Side-chain requirements of a minibinder against an alpha/beta hydrolase

The binder covered a patch of an alpha/beta hydrolase formed by one helix, a neighbouring strand and nearby loops. This surface combined small and aromatic side chains with exposed backbone and a few charged groups. All structures were computed, and whether binding rose or fell was likewise a prediction that no experiment checked.

Target sequence: MATHVLTAPGLGSSGPQHWQTLWEQLIPGTKRIEQTSWDAPVCAAWVVHIEKEVAAAGPQVVIVAHSLACIAVAHWAAQTKRPIAGALLVAPPDAERPGFPPEALGFTPIPNKILPFKTIVVASTNDEYCSLDRATYFAATWGSRFINLGAKGHINAQSNLGEWTEGMQYLRELLPAGVKI

Starting minibinder, 71 residues: DDDDDDDDDREDAERRIDRFRDFMESIREQGYSRDKLRELLLIRIDRMVEGSPNDGLGEELNELMDEFVDD

Modelled complex:
């Protein structure tokens, strides 16, 4: 089975009720990018694991990132020479905000360049980790399409999205021609 | 070879302009002021043209922005 979707969880990983976990069960060819530490993330280490999984999957892959992993993907994209089909960047946190977790090392400065593949940023109006204005700024600087979901909190298990079939439409938009989910 | 390169550059520019239009449409309904819309679009244009100094892209994007913001 070819891998076409790589999920990238944020701080603390994604538990059994998270839409990323449900997608891994529902969408053939989906694999989670594993990290050695979910609770004391180091951006450079997260970038290494993203690079390894992309190398194994090949260029016809979409990365589906949540929260802190969005920032890691942006850092990875600034360093990599490997092409991918695109990235779905869900609920990026403002790593430059007051109160950003001190255990999360190396995520600032947040990259502010056009990412070298198609991207969609999905944001919420009431995400406690990122204002809507900051999320829109990320989409502007990264060259992303911007999706406002309304009041969906941090777009996580507590957001009660279930399988989040709307999000699957955004994923379909990024997948290479001929890849069906 | 040169024909292939010219066609690729033209198609790339068209795709970049289409993605810019998609972004403009995606922020239309956010309730931003005209000044804020222009601020966001100028940031995006600046990033898009950073590596393409002589292709006329910036002028076209600014025209699109002006039409969008003034509507």
């Amino acid at each position: 089975m070819a891998t076409h979707v790589l999920t990238a969880p944020g701080l603390g990983s994604s538990g059994p009720q998270h839409w990323q976990t449900l997608w891994e069960q529902l969408i053939p060819g989906t694999k989670r990018i594993e990290q050695t530490s979910w609770d004391a993330p180091v951006c450079a280490a997260w970038v290494v694991h993203i690079e390894k999984e992309v190398a194994a999957a090949g260029p016809q892959v979409v990365i589906v990132a949540h929260s802190l992993a969005c920032i890691a993907v942006a850092h990875w994209a600034a360093q990599t020479k490997r092409p991918i089909a695109g990235a779905l960047l869900v609920a990026p946190p403002d790593a430059e905000r007051p109160g950003f977790p001190p255990e999360a090392l190396g995520f600032t400065p947040i990259p502010n360049k056009i990412l070298p593949f198609k991207t969609i940023v999905v944001a919420s109006t009431n995400d406690e980790y990122c204002s809507l204005d900051r999320a829109t700024y990320f989409a502007a600087t990264w060259g992303s399409r911007f999706i406002n979901l309304g009041a969906k909190g941090h777009i996580n298990a507590q957001s009660n999205l279930g399988e989040w079939t709307e999000g699957m439409q955004y994923l379909r938009e990024l997948l290479p021609a001929g890849v069906k989910i | 070879d040169d024909d292939d390169d010219d066609d690729d550059d033209r198609e790339d520019a068209e795709r970049r302009i289409d993605r810019f239009r998609d972004f403009m449409e995606s922020i239309r309904e956010q309730g931003y002021s005209r000044d804020k819309l222009r601020e966001l679009l100028l940031i995006r244009i600046d990033r898009m043209v950073e590596g393409s100094p002589n292709d006329g892209l910036g002028e076209e994007l600014n025209e699109l922005m002006d039409e969008f913001v003034d509507d």

From the binder's first helix, Phe23, Ser26 and Gln30 reached the target strand at Phe146 and Asn148, while Arg19 lay against target Lys118. The second helix ran along the target helix towards the loop holding Asn112, Lys113 and Ile114. Each candidate was built from, and compared with, the best design up to that point, called the baseline. Swaps always refer to binder residues.

1. Arg44Lys replaced an arginine in the second helix that hydrogen-bonded to the backbone of target Ala139, Gly143 and Ser144 and rested on Ala140 and Gly143. The swap was predicted to diminish binding greatly. No reliable pose emerged. Lysine keeps the charge, but its single amine probably could not bridge several backbone groups, nor lie against the surface, as the flat guanidinium did.

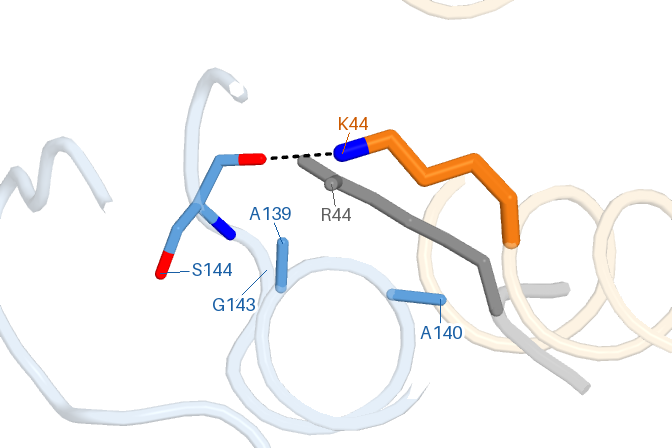
Arg44Lys beside target Ala139, Ala140, Gly143 and Ser144, with the old side chain in gray, the new in orange and target residues in blue. In every panel, a dashed line is a polar contact in that particular model; some don't hold up in repeat predictions, and the text doesn't count them.

2. Leu40Met altered a second-helix residue that lay against target Thr136. It was predicted to be neutral, and the baseline stood. Methionine also reached Asp133, and binder Lys36 formed a salt bridge with that aspartate, but one flexible aliphatic chain seemed worth about as much as the other.

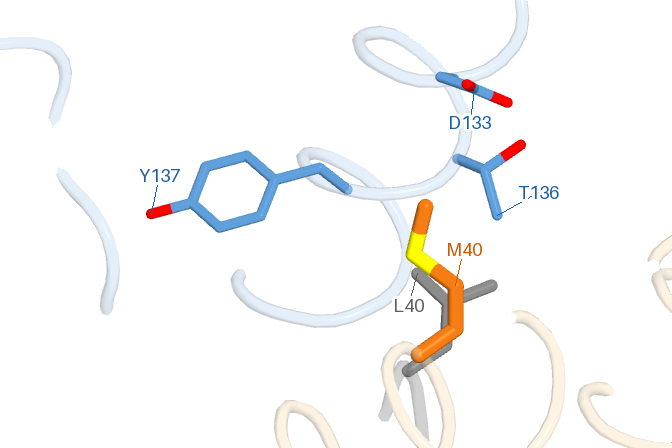
Leu40Met with target Asp133, Thr136 and Tyr137.

3. Phe23Trp and Tyr32Asn were introduced together. Phe23 had covered target Ala139, Ala140 and Phe146, while Tyr32, in the loop between the helices, had hydrogen-bonded to Asp133 and Thr136. The candidate underperformed severely in silico and could not be placed on the target with confidence. The indole may have been too bulky or the asparagine too short; their effects could not be separated.

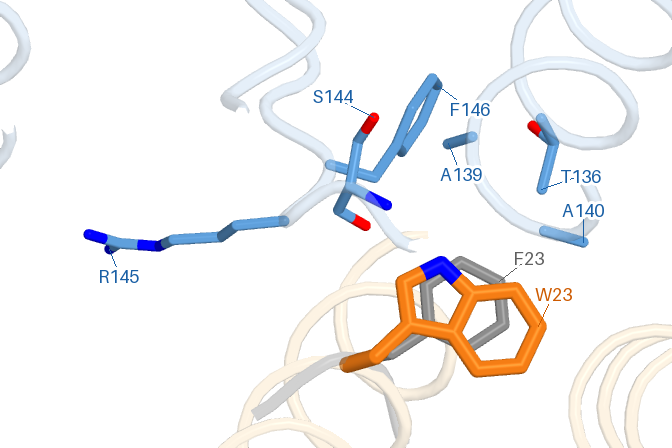
Phe23Trp among target Thr136, Ala139, Ala140, Ser144, Arg145 and Phe146.

4. Ile43Leu changed the second-helix residue resting on target Tyr137. Predicted binding was essentially unchanged, and isoleucine stayed. Leucine kept Tyr137 and added Thr141, suggesting that the exact branching of this side chain mattered little.

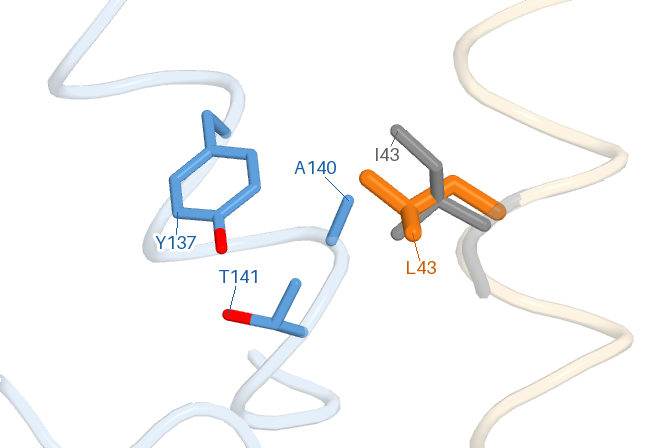
Ile43Leu near target Tyr137, Ala140 and Thr141.

5. Leu40Phe put an aromatic ring in place of the leucine touching target Thr136. This was predicted to boost binding, and the candidate became the baseline. Phenylalanine spanned Asp133, Thr136 and Tyr137. Its broad, rigid face probably covered the helix better than leucine or methionine, neither of which reached the tyrosine.

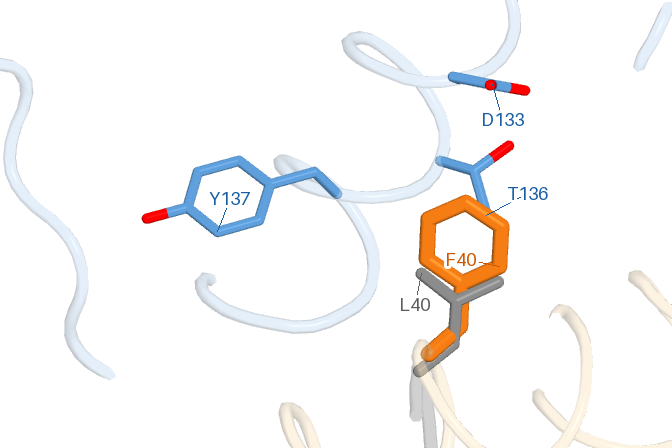
Leu40Phe against target Asp133, Thr136 and Tyr137.

6. Asp5Thr, at a first-helix position with no stable target contact, was paired with Arg44Phe, which removed the arginine bonded to the backbone of target Ala139, Gly143 and Ser144. The candidate was predicted to bind more weakly. The binder shifted, bringing Phe44, Arg16 and Arg19 onto target Ile114 and leaving Arg19 near the like charge of target Lys118. Binder Gln30 lost Asn148, and Tyr32 lost its bond to Asp133. Thr5 remained out of contact, so the missing arginine was the likelier cause.

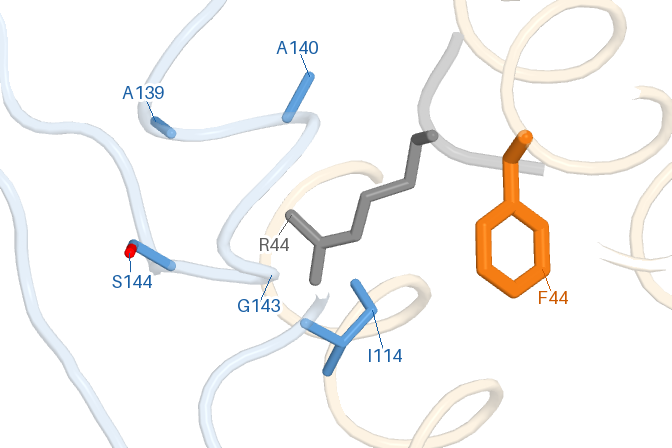
Arg44Phe with target Ile114, Ala139, Ala140, Gly143 and Ser144.

7. Arg10Glu reversed a first-helix charge that had no lasting contact with the target, and Arg44Phe again removed the backbone-bonding arginine. This pair also underperformed in silico. Glu10 stayed clear of the target, and the same displacement towards Ile114 recurred, with the same losses. The repetition suggested that Arg44 helped hold the binder in register.

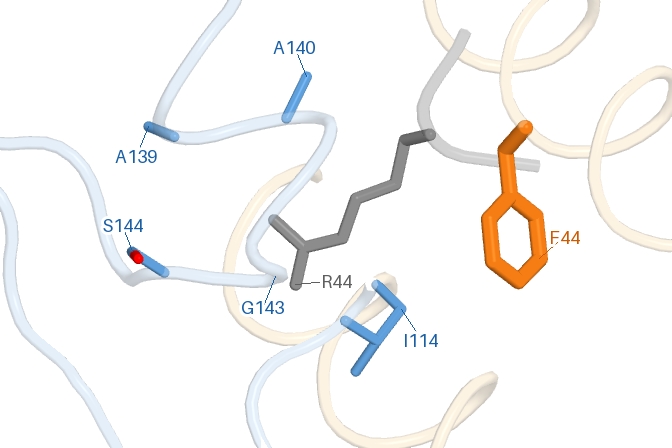
Arg44Phe near target Ile114, Ala139, Ala140, Gly143 and Ser144.

8. Ile43Val shortened the side chain lying on target Tyr137. The swap was predicted to be neutral and was not kept. Valine still touched the tyrosine, so the extra carbon of isoleucine apparently contributed little.

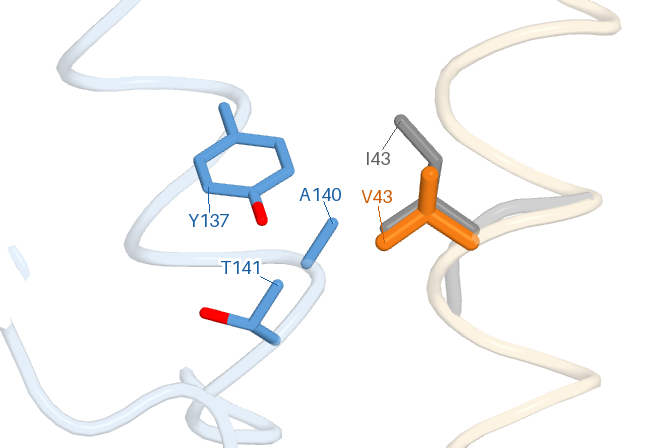
Ile43Val beside target Tyr137, Ala140 and Thr141.

9. Arg47Lys and Gly51Ala both fell in the second helix. Arg47 had hydrogen-bonded to the backbone of target Asn112 and touched Asn112, Ile114 and Thr141, whereas Gly51 had no steady contact. Together they were predicted to be beneficial, and both joined Phe40 in the baseline. Lysine preserved all the arginine's contacts, and the methyl group of Ala51 settled on Ile114. Alanine also favors a helix more than glycine does, which may have helped, although neither swap was tested alone.

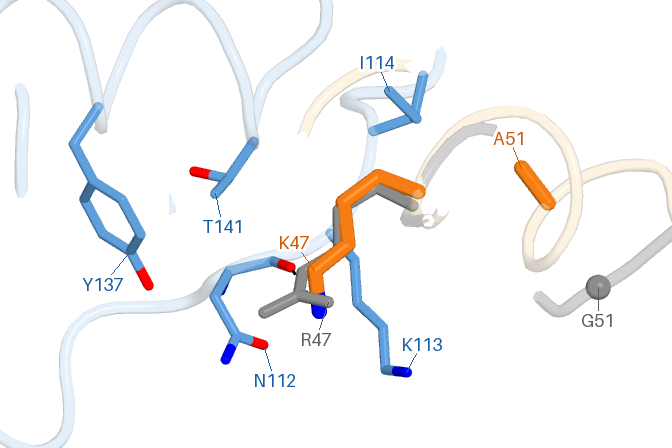
Arg47Lys and Gly51Ala with target Asn112, Lys113, Ile114, Tyr137 and Thr141.

10. Met48Ser replaced a second-helix methionine that only grazed target Ile114. The candidate was predicted to bind far more weakly. Serine made no stable contact and the binder moved: Arg16 and Arg19 met target Ile114, Arg19 also met Pro116, and Gln30 left Phe146 and Asn148. So faint an original contact hardly explained the result; methionine may instead have supported the packing of the binder's own helices.

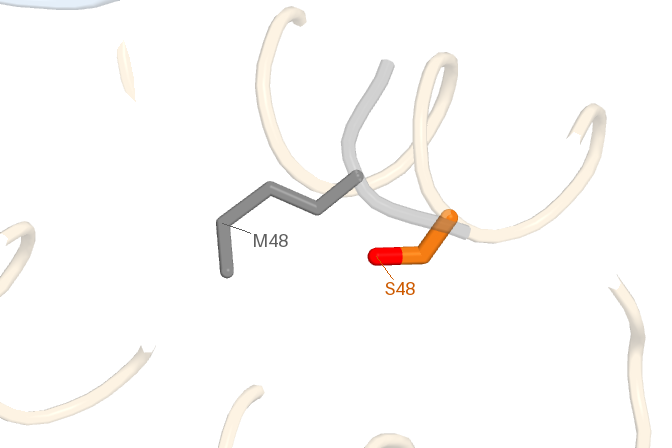
Met48Ser, with the old binder laid onto the new pose and no target residue near enough to draw.

11. Ile43Val was tried on the updated baseline, where the isoleucine touched both Tyr137 and Ala140 of the target. It neither outperformed nor underperformed in silico. Valine held Tyr137 but gave up Ala140, a contact that therefore seemed dispensable. Isoleucine was retained.

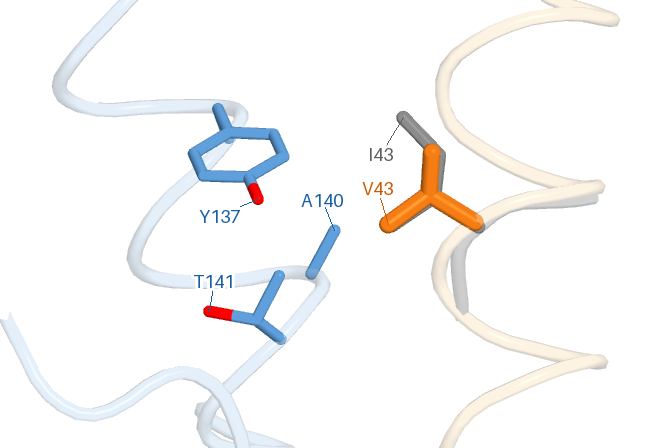
Ile43Val facing target Tyr137, Ala140 and Thr141.

12. Ile43Val and Arg44Phe were combined, altering the residue on target Tyr137 and Ala140 along with the arginine bonded to the backbone of Ala139, Gly143 and Ser144. The pair was predicted to be strongly deleterious. The binder shifted again, leaving Val43 without a steady partner and Phe44 on Ile114, while the bonds from Gln30 to target Asn148 and from Tyr32 to Asp133 disappeared. Since valine alone had been tolerated, losing the arginine was probably the main cause, perhaps worsened by its shorter neighbour.

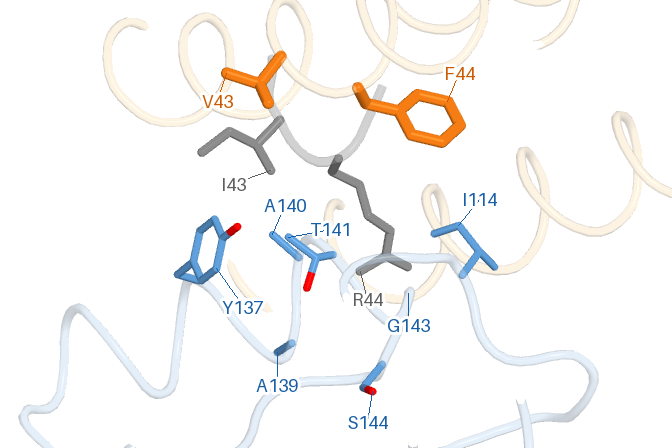
Arg44Phe and Ile43Val with target Ile114, Tyr137, Ala139, Ala140, Thr141, Gly143 and Ser144.

13. Tyr32Phe removed the hydroxyl from the loop residue that hydrogen-bonded to target Asp133 and Thr136. The effect on binding was predicted to be negligible, and tyrosine remained. The phenyl ring lay against Leu132, Asp133 and Thr136, so nonpolar packing could apparently stand in for those bonds.

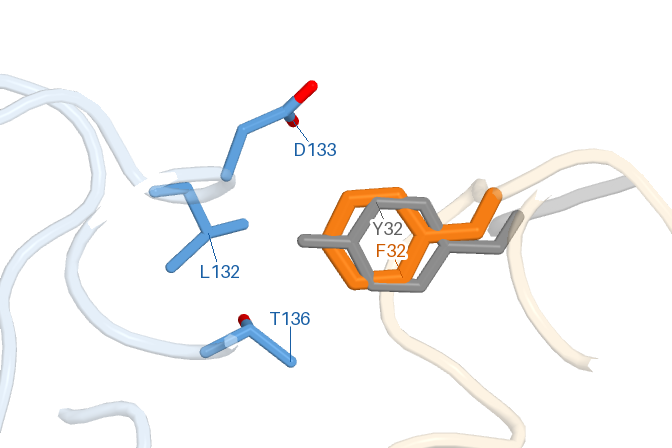
Tyr32Phe beside target Leu132, Asp133 and Thr136.

14. Ile27Val trimmed a first-helix residue in marginal contact with target Thr136 and Phe146. It was predicted to be neutral, leaving the baseline as it was. Valine rested on Thr136 alone, and either branched side chain seemed adequate here.

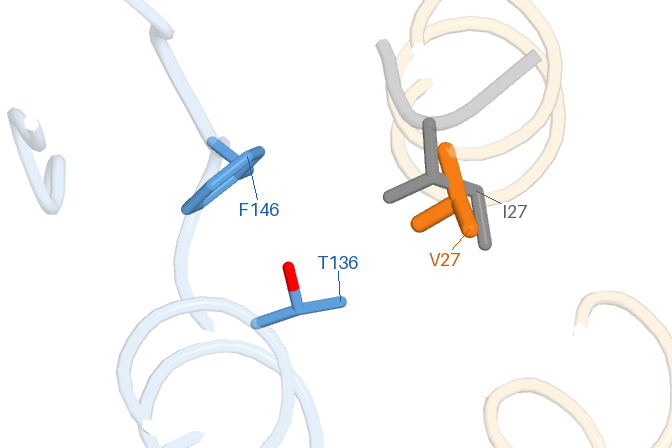
Ile27Val with target Thr136 and Phe146.

15. Phe40Met and Ala51Gly removed the ring spanning target Asp133, Thr136 and Tyr137 and the methyl group on Ile114. Together they were predicted to diminish binding sharply. Methionine kept only Thr136, and glycine had no stable contact. Reduced packing at both ends of the second helix's contact surface probably accounted for this, though the share of each swap was unknown.

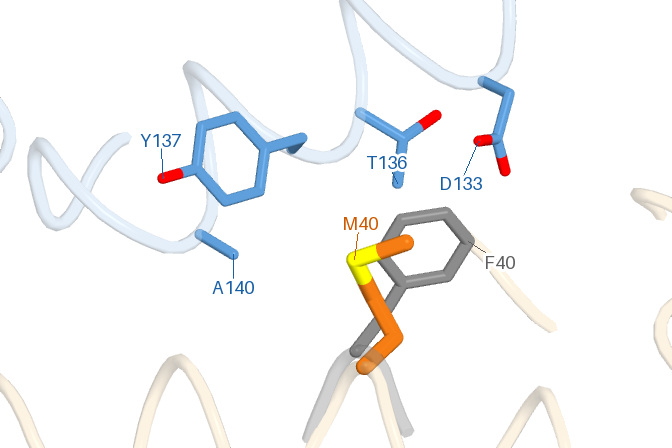
Phe40Met near target Asp133, Thr136, Tyr137 and Ala140.

16. Phe23Leu exchanged the ring covering target Ala139, Ala140 and Phe146 for an aliphatic side chain. The candidate underperformed in silico. Leucine reached only Ala140. Nearby, binder Arg44 traded its backbone bond to Gly143 for one to Ala140, and Ile43 gained Thr141. Leucine was probably too small to bridge the target's helix and strand.

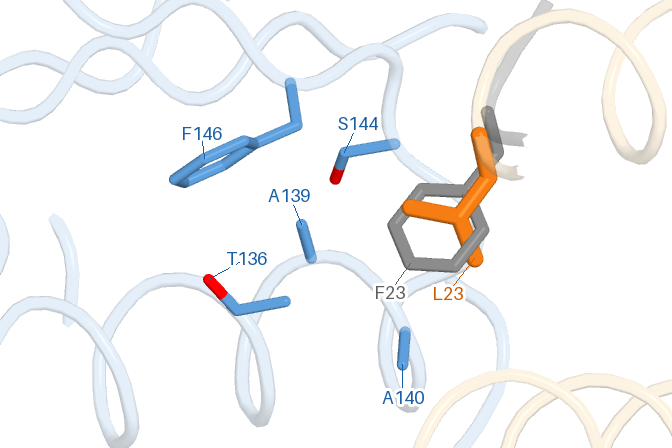
Phe23Leu among target Thr136, Ala139, Ala140, Ser144 and Phe146.

17. Leu42Ser, at a second-helix position without steady target contact, accompanied Arg44Phe, which removed the backbone bonds to target Ala139, Gly143 and Ser144. The combination was predicted to be neutral and was not adopted. This time Phe44 stayed on Ala140 and Gly143. Binder Arg19 gained hydrogen bonds to the backbone of target Leu115, Phe117 and Trp142, while Lys36 lost its salt bridge with Asp133. The new bonds may have compensated for those of Arg44, but the contacts did not show why this happened alongside Ser42.

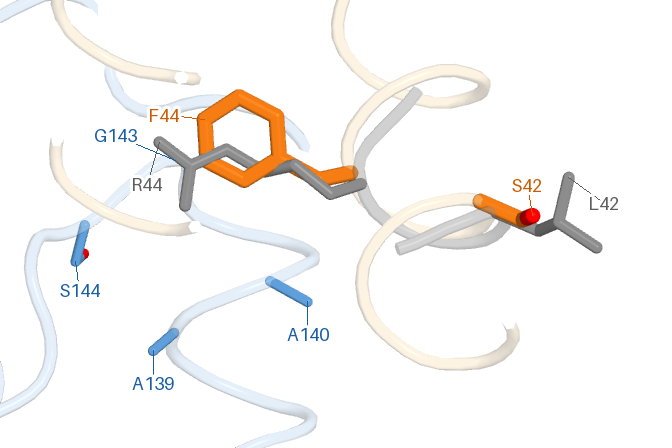
Arg44Phe and Leu42Ser with target Ala139, Ala140, Gly143 and Ser144.

The best design overall was candidate 9, which carried Leu40Phe, Arg47Lys and Gly51Ala. It was predicted to bind far more tightly than the starting design, with a confidently modelled interface.

Final sequence: DDDDDDDDDREDAERRIDRFRDFMESIREQGYSRDKLREFLLIRIDKMVEASPNDGLGEELNELMDEFVDD

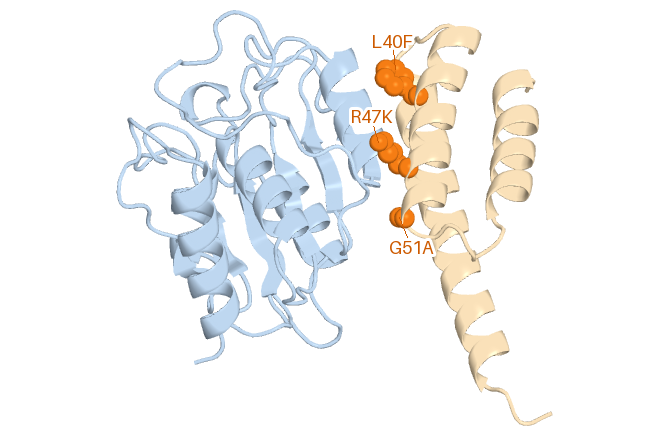
The final complex, with the target in pale blue, the binder in pale orange and side chains that differ from the start as orange spheres.

For this target, the predictions favored phenylalanine at two binder positions: 23, bridging target Ala139, Ala140 and Phe146, and 40, covering Asp133, Thr136 and Tyr137. They favored arginine at 44, bonded to the backbone at the end of the target helix, and methionine at 48, possibly for structural support. Lys47 and Ala51 were favored as a pair against the loop from Asn112 to Ile114. Position 32 accepted tyrosine or phenylalanine, 43 isoleucine, leucine or valine, and 27 isoleucine or valine. Binder Gln30, Lys36 and Glu50 supplied polar links to target Asn148, Asp133 and Lys113, respectively, but were never varied.

The predictions argued against aliphatic replacements for the rings at 23 and 40, against lysine at 44 or serine at 48, and against combining Trp23 with Asn32. Phenylalanine at 44 was tolerated only in the candidate where new backbone hydrogen bonds formed elsewhere. Overall, the models favored broad aromatic cover of the target helix, held in register by hydrogen bonds to exposed backbone.